# Substitutions in a minibinder against a winged helix-turn-helix protein

The target is a winged helix-turn-helix domain-containing protein from Coleofasciculus chthonoplastes: MQFVMKLNFSIPVKHQQKFQYTSHVTKTERINQLNDFIFKSQDVRECKRAEAVKLRLLGISYQEIVNKLGVSIGFIAKSQRQYTARGLDGIKLQYKGSKGYLTPTQKAEIYRWINRSINCNVSALKRYLKDNYNVVFKSKESYYKILRESRVYWRQAKKDKR

The starting binder has 63 residues: MLLLVEVFYEGEYVDDFIIDIDGMTFDDIVRETRRELEEIAPNVGAKPGDIVPFRVEMRLLPQ

Modelled complex:
């Protein structure tokens, strides 16, 4: 059984909205951008993200989008937030992953991989994290931090033995 | 936790949105809901200066 809370709000309409009644061009431009992205994308997941955002811009309810696209409400909400924050960059695969996606166990596995690798750099680490954990950080600094943490981890491990 | 907020005007569904309520008090949720409703109000055909009475229905989404 789901609990529903019902609340009432009295909301004033802002006076300056008169100047914006022709501003639907901005929404149309976003829809055109998303259509072009969907047409060009070779990844089904990116397409579903873009379609979810497009349908929300057109006023389609979350439940209808779930039914139409076979995605969760959480997927739609995340896609909207990321698009609002970063535009198309917010729905492309390469910015998936953020803090909290790597557990301590996963970090230990990553440090072992780095230690085994000859000349591990940011590009190699980025590929490894994407392929093995489906994690992509937006900032190069996130990858440098992992590389620095790996050096500290192994230095400490040597110190603790004998 | 995600809270689904469905918005009604004159008995008709007009929009919905989601609030991530982790770390939010009830007052925070009300404030965020009001902020979202201010963006929706011009779209219901009311004139600038009018007061739009919205009814919202909120429910927690399963994770």
């Amino acid at each position: 059984m789901q609990f529903v809370m019902k609340l009432n709000f009295s909301i004033p309409v802002k006076h300056q909205q008169k100047f914006q009644y022709t501003s639907h061009v901005t929404k149309t431009e976003r829809i055109n951008q998303l259509n072009d992205f969907i047409f060009k994308s070779q990844d089904v997941r990116e397409c579903k993200r873009a379609e979810a955002v497009k349908l929300r811009l057109l006023g389609i309810s979350y439940q209808e989008i779930v039914n139409k696209l076979g995605v969760s409400i959480g997927f739609i909400a995340k896609s909207q937030r990321q698009y609002t924050a970063r535009g198309l960059d917010g729905i492309k695969l390469q910015y998936k992953g953020s803090k909290g996606y790597l557990t301590p166990t996963q970090k230990a596995e990553i440090y072992r991989w780095i230690n085994r690798s000859i000349n591990c750099n940011v590009s190699a680490l980025k590929r490894y994290l994407k392929d093995n954990y489906n994690v992509v950080f937006k900032s190069k600094e996130s990858y440098y931090k992992i590389l620095r943490e790996s050096r500290v981890y192994w230095r400490q491990a040597k110190k603790d033995k004998r | 936790m995600l809270l689904l907020v469905e918005v009604f005007y004159e008995g008709e569904y007009v929009d919905d949105f989601i609030i991530d309520i982790d770390g939010m008090t009830f007052d925070d949720i009300v404030r965020e809901t009001r902020r979202e409703l201010e963006e929706i109000a011009p779209n219901v055909g009311a004139k600038p200066g009018d007061i739009v009475p919205f009814r919202v229905e909120m429910r927690l989404l399963p994770q």

The site has two parts. The target's strand from Met5 to Val13 pairs with the binder's third strand and lies against its helix. A largely helical patch, including target Arg56, Tyr62 and Ile73, meets the binder's first two strands.

Every structure and outcome described here is computed, not measured. Each candidate is built from the incumbent, the best design so far, and compared with it. Substitutions are always in the binder, and target residues are identified as such.

## Leu2→Met, Leu37→Ala, Asp50→Glu and Glu57→Ala

Leu2 grazes target Gly74, and Leu37 rests against target Phe9 and Ile11. Asp50 pairs through its backbone with target Val13, while Glu57 contacts target Val4 and Lys6. This candidate is expected to be a weaker binder and is dropped. It cannot be placed reliably, though the two alanines plausibly remove useful packing.

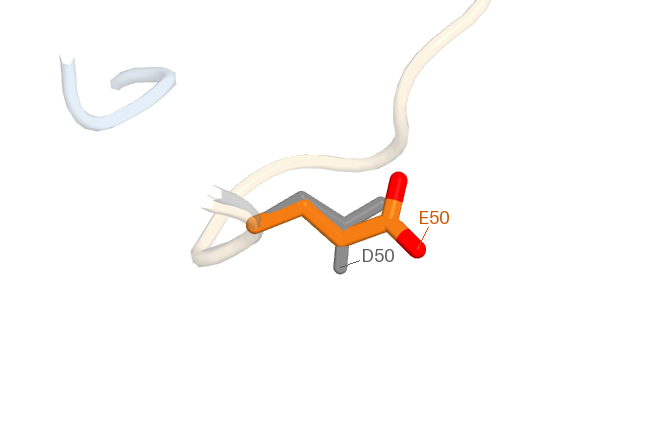
Asp50→Glu overlaid on the earlier pose, with the old side chain gray, the new one orange, and no target residue (blue in these close-ups) near enough to draw. In every panel, a dashed line is a polar contact in that particular model; the text goes by what most predictions agree on, which may be fewer bonds.

## Phe54→Leu

Phe54 pairs with the backbone of target Phe9 and leans on target Ile11. Predicted affinity is essentially unchanged, so the incumbent stays. Leucine remains hydrophobic, but the binding geometry is too uncertain to show whether it does the same job.

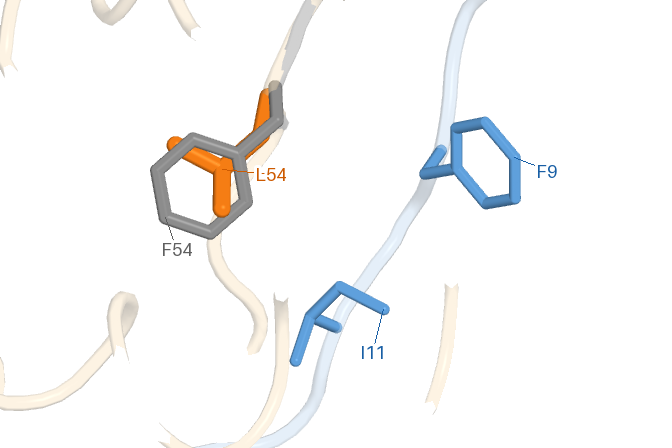
Phe54→Leu overlaid on the earlier pose, beside target Phe9 and Ile11.

## Arg55→Glu

Arg55 holds a positive charge near another, on target Lys6. The modelled interaction stays about as strong, and the substitution is not kept. Glutamate removes the like-charge pairing but only brushes target Lys6, Leu7 and Asn8, forming no salt bridge.

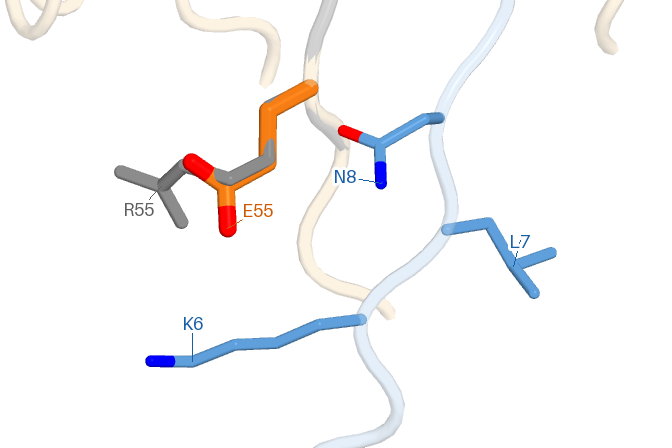
Arg55→Glu near target Lys6, Leu7 and Asn8, with the old binder overlaid on the new pose.

## Pro48→Gln, Ile51→Phe, Val56→Trp and Leu60→Asn

Pro48 contacts target His15, Ile51 meets target Ser10 and Pro12, and Leu60 grazes target Gln2. Val56 pairs with target Leu7 and nestles against it and target Phe9. The set is expected to reduce affinity and is discarded. No dependable placement emerges; tryptophan may crowd the strand pairing, but its effect is not isolated.

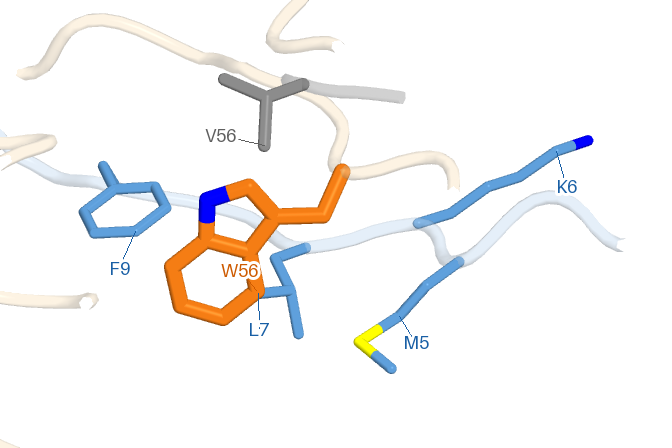
Val56→Trp overlaid on the earlier pose, with target Met5, Lys6, Leu7 and Phe9.

## Leu60→Phe

Leu60 makes only slight contact with target Gln2. Little change in affinity is predicted, and leucine stays. The binder repositions and Phe60 hydrogen-bonds to target Gln2 through its backbone, an interaction that needs no aromatic ring.

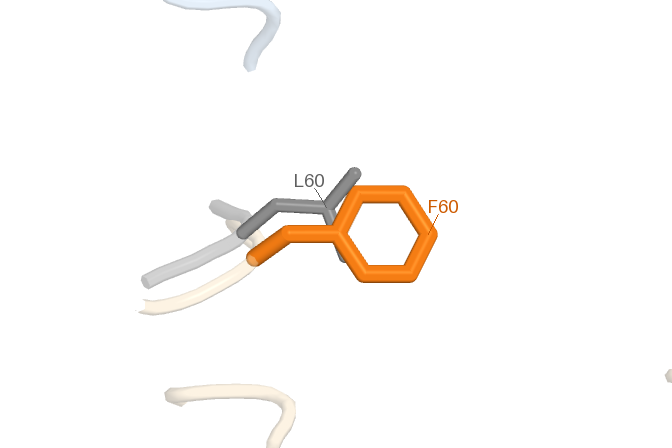
Leu60→Phe, with no target residue near enough to draw.

## Leu37→Val, Glu38→Gln, Arg59→Ala and Pro62→Lys

Leu37 and Glu38 both touch target Ile11, with Leu37 also reaching target Phe9. Arg59 lies along target Gln2 and Val4, and Pro62 has no stable contact. The modelled interaction gets weaker, so the incumbent stands. The complex is poorly defined, although shortening residues 37 and 59 could cost packing.

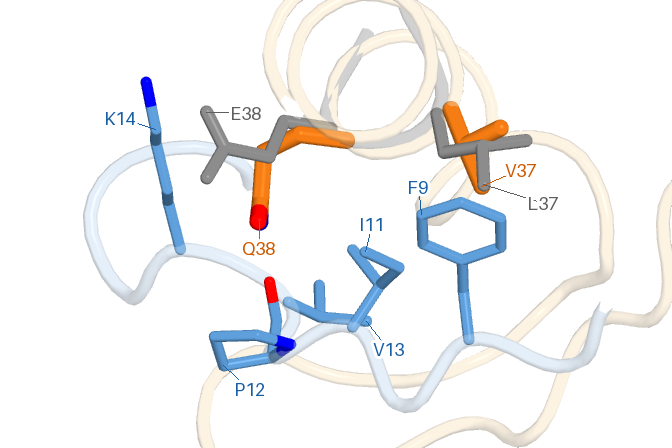
Glu38→Gln and Leu37→Val overlaid on the earlier pose, beside target Phe9 through Lys14.

## Val30→Leu, Pro42→Lys, Phe54→Val and Arg59→Glu

Val30 contacts target Phe9, and Pro42 skims target Val13. Phe54 meets target Phe9 and Ile11, and Arg59 meets target Gln2 and Val4. A weaker binder is expected, and none of these is retained. Without a trustworthy model of the complex, the cause remains open.

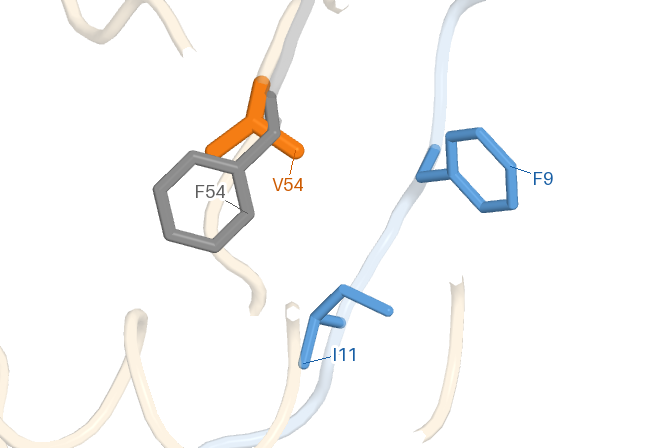
Phe54→Val overlaid on the earlier pose, beside target Phe9 and Ile11.

## Leu2→Tyr, Leu4→His, Leu37→Ala and Asp50→Gly

Leu2 grazes target Gly74, Leu4 touches target Tyr62, Leu37 covers target Phe9 and Ile11, and Asp50 pairs with target Val13. These substitutions are expected to reduce affinity and are set aside. Placement is unreliable. Every candidate that shortens Leu37 has lost ground, suggesting that its reach matters, but each carries other changes.

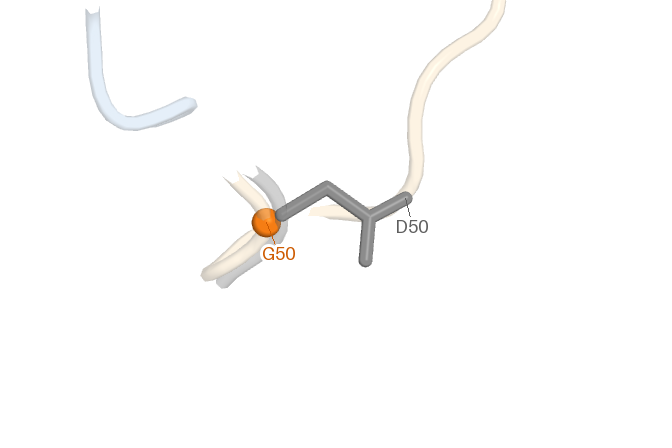
Asp50→Gly overlaid on the earlier pose, with no target residue near enough to draw.

## Tyr13→Lys, Asp16→Glu, Glu39→Tyr and Pro53→Asn

Tyr13 touches target Ser61. Asp16 forms a salt bridge with target Arg56 and hydrogen-bonds to it and target Tyr62. Glu39 has no stable contact, and Pro53 skims target Phe9. The modelled interaction gets stronger, making this the new incumbent.

Glu16 loses the salt bridge but keeps both hydrogen bonds and rests against target Ser61 and Tyr62. Asn53 hydrogen-bonds to target Ser10, while Lys13 and Tyr39 make no lasting contact. Glutamate's extra length may help, as may removing a proline from a strand, though neither is tested alone.

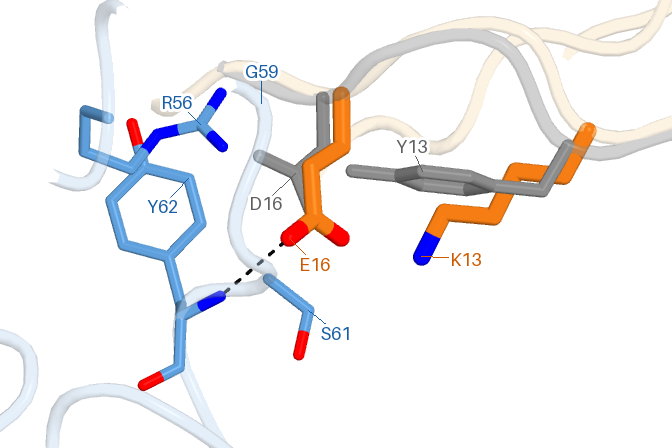
Asp16→Glu and Tyr13→Lys, with target Arg56, Gly59, Ser61 and Tyr62.

## Gly45→Val and Arg55→Glu

Gly45 has no stable target contact, and Arg55 still sits near target Lys6. The pair is expected to enhance affinity and is carried forward.

Val45 adds hydrophobic contact with target Val13, while Glu55 brushes target Leu7 and Asn8. Binder Ile51 now reaches target Ile11, and binder Glu57 forms a salt bridge with target Lys6. Arg55→Glu alone was neutral, which hints at a role for valine, but the background has since changed and the two may cooperate.

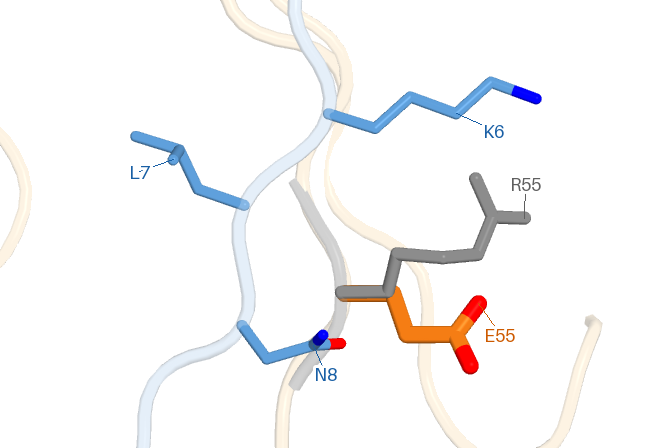
Arg55→Glu beside target Lys6, Leu7 and Asn8.

## Asp50→Lys and Arg59→Met

Asp50 pairs with target Val13, and Arg59 here contacts target Val4. Predicted affinity falls, and the incumbent holds. Lys50 preserves the backbone pairing, while Met59 touches target Gln2 instead of Val4. That exchange may be costly, as may added positive charge near a lysine-rich target.

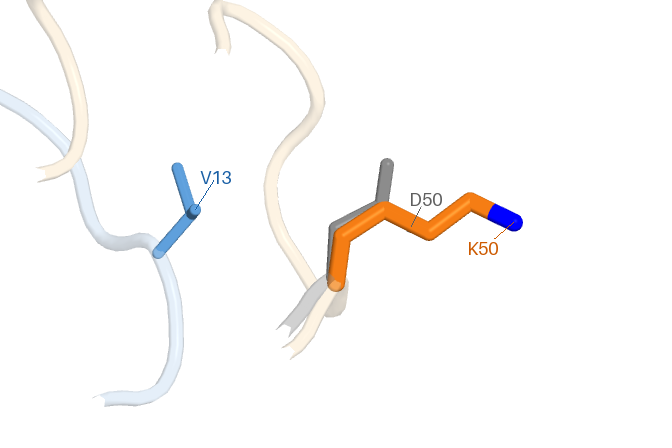
Asp50→Lys beside target Val13.

## Leu61→Val

Leu61 rests against target Ile73. This single substitution is expected to enhance affinity greatly, and the candidate becomes the incumbent.

Val61 keeps that contact, and its neighbors gain hydrogen bonds through their backbones: Leu60 to target Gln2, and Gln63 to target Ser72 and Gly74. Binder Glu36 loses a salt bridge with target Lys18. The shorter, branched side chain probably lets the binder's tail settle against the target.

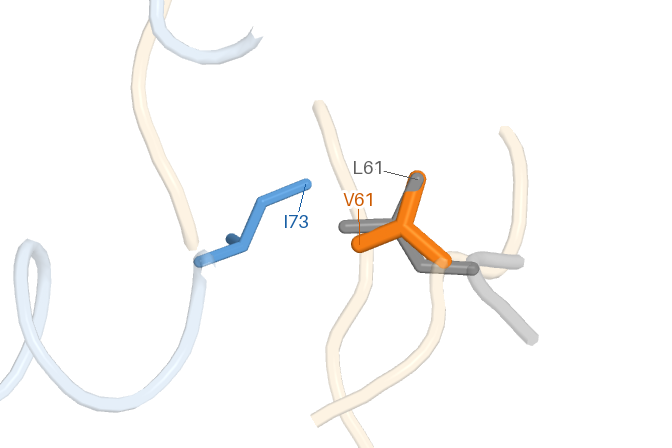
Leu61→Val beside target Ile73.

## Gly49→Ser, Glu55→Gln, Arg59→Leu and Leu60→Thr

Gly49 pairs with target Val13, and Glu55 brushes target Lys6 through Asn8. Arg59 contacts target Gln2 and Val4, and Leu60 hydrogen-bonds to target Gln2. The candidate is expected to be a much weaker binder and is rejected. It has no convincing placement, perhaps because both ends of the pairing strand are disturbed.

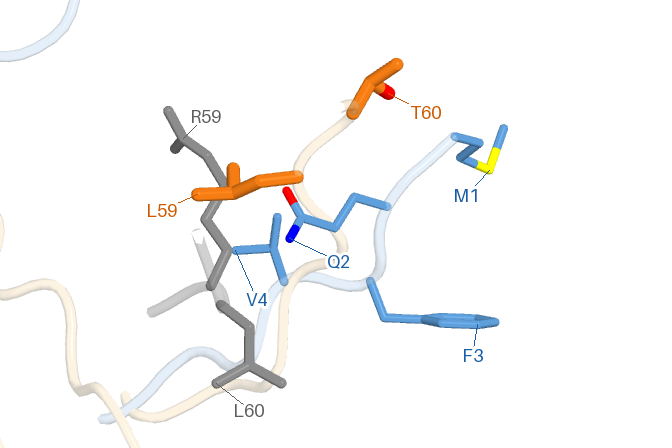
Arg59→Leu and Leu60→Thr overlaid on the earlier pose, with target Met1 through Val4.

## Asn43→Asp and Ala46→Ile

Asn43 has no stable contact, and Ala46 just reaches target Val13. The modelled interaction gets much weaker, so neither is kept. Asp43 makes no lasting contact, while Ile46 presses against target Val13. Binder Glu38 loses its hold on target Ile11 and Gln16, and binder Tyr39 loses a contact it had acquired with target Gln16.

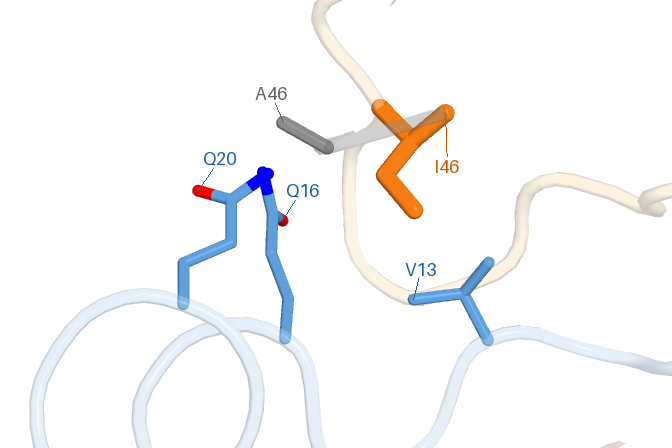
Ala46→Ile with target Val13, Gln16 and Gln20.

## Ala46→Ile

The alanine that skims target Val13 is now replaced alone. This is expected to reduce affinity, and alanine stays. Binder Ile46 and Asp50 both gain packing with target Val13, yet the same Glu38 and Tyr39 contacts vanish. The added bulk probably displaces the target loop from the binder's helix. The loss is smaller than with Asn43→Asp included, implying an extra cost from aspartate that the contacts do not explain.

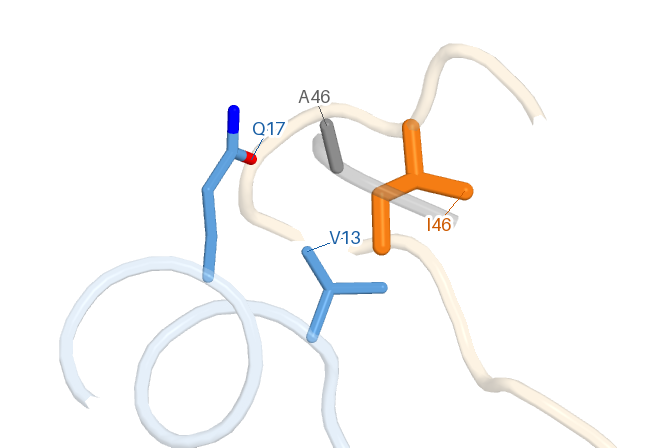
Ala46→Ile with target Val13 and Gln17.

## Val30→Ile

Val30 sits against target Phe9. Predicted affinity hardly moves, and the incumbent remains. Ile30 keeps the contact. Binder Glu38 gains a salt bridge with target Lys14, while binder Phe26 loses target Leu7, changes that may offset each other.

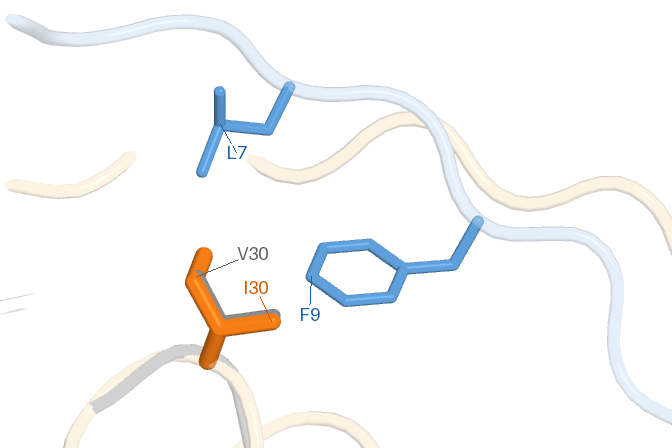
Val30→Ile with target Leu7 and Phe9.

## Glu16→Asp, Ala46→Pro, Asp50→Gln and Val61→Leu

Glu16 engages target Arg56, Ser61 and Tyr62. Ala46 and Asp50 meet target Val13, and Val61 meets target Ile73. A much weaker binder is expected, and the set is discarded.

The binder moves, leaving Asp16, Pro46 and Leu61 without stable contacts, although Gln50 keeps its backbone pairing. Binder Pro48 gains target His15, but binder Asp15, Ile18 and Glu38 lose interactions with target Arg56, Ile73 and Gln16, respectively. Undoing Leu61→Val probably contributes.

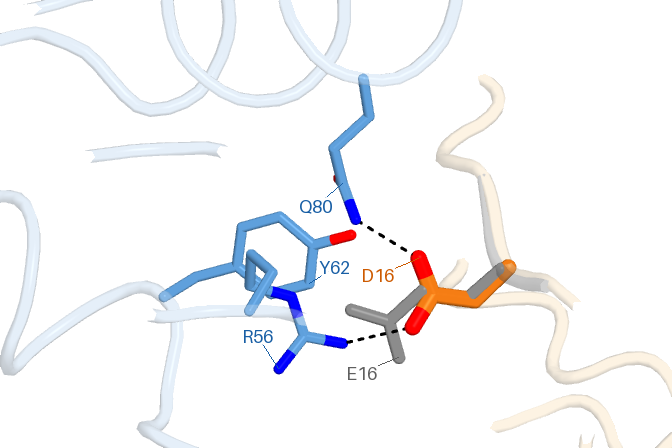
Glu16→Asp with target Arg56, Tyr62 and Gln80, the old binder overlaid on the new pose.

## The resulting design

The best design carries Tyr13→Lys, Asp16→Glu, Glu39→Tyr, Gly45→Val, Pro53→Asn, Arg55→Glu and Leu61→Val. Its interface is confidently modelled, and it is expected to be a much stronger binder than the start: MLLLVEVFYEGEKVDEFIIDIDGMTFDDIVRETRRELEYIAPNVVAKPGDIVNFEVEMRLVPQ

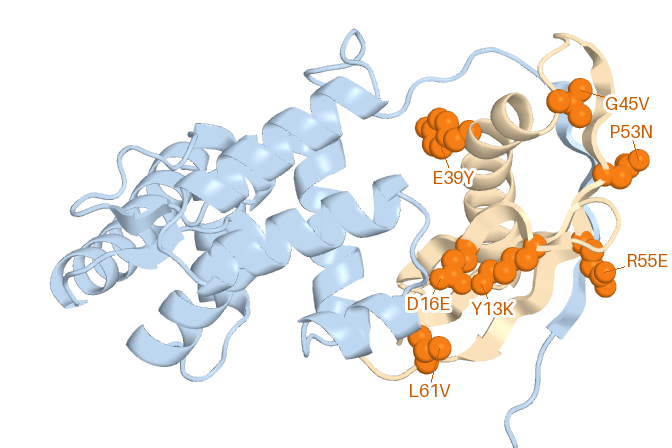
The final complex, with the target pale blue, the binder pale orange, and substituted side chains as orange spheres.

## What the target wants

The predictions favor a binder strand, here residues 49 to 60, that hydrogen-bonds along the target's N-terminal segment. Hydrophobic binder residues Phe26, Val30, Leu37, Phe54, Val56 and Met58 cover target Met5, Leu7, Phe9 and Ile11, and Val45 meets target Val13. Polar partners complete this edge: binder Glu57 for target Lys6, Asn53 for target Ser10, and Glu38 for target Gln16.

At the helical patch, the models favor acidic binder residues 15 and 16 near target Arg56, with hydrophobic Leu4 and Ile18 against target Tyr62. The clearest single preference is for compact valine over leucine at binder position 61, beside target Ile73.

The predictions disfavor isoleucine at binder position 46, where a new contact comes at the cost of several others. They also caution against shortening binder Leu37 or replacing Arg59, although that evidence comes only from combined substitutions.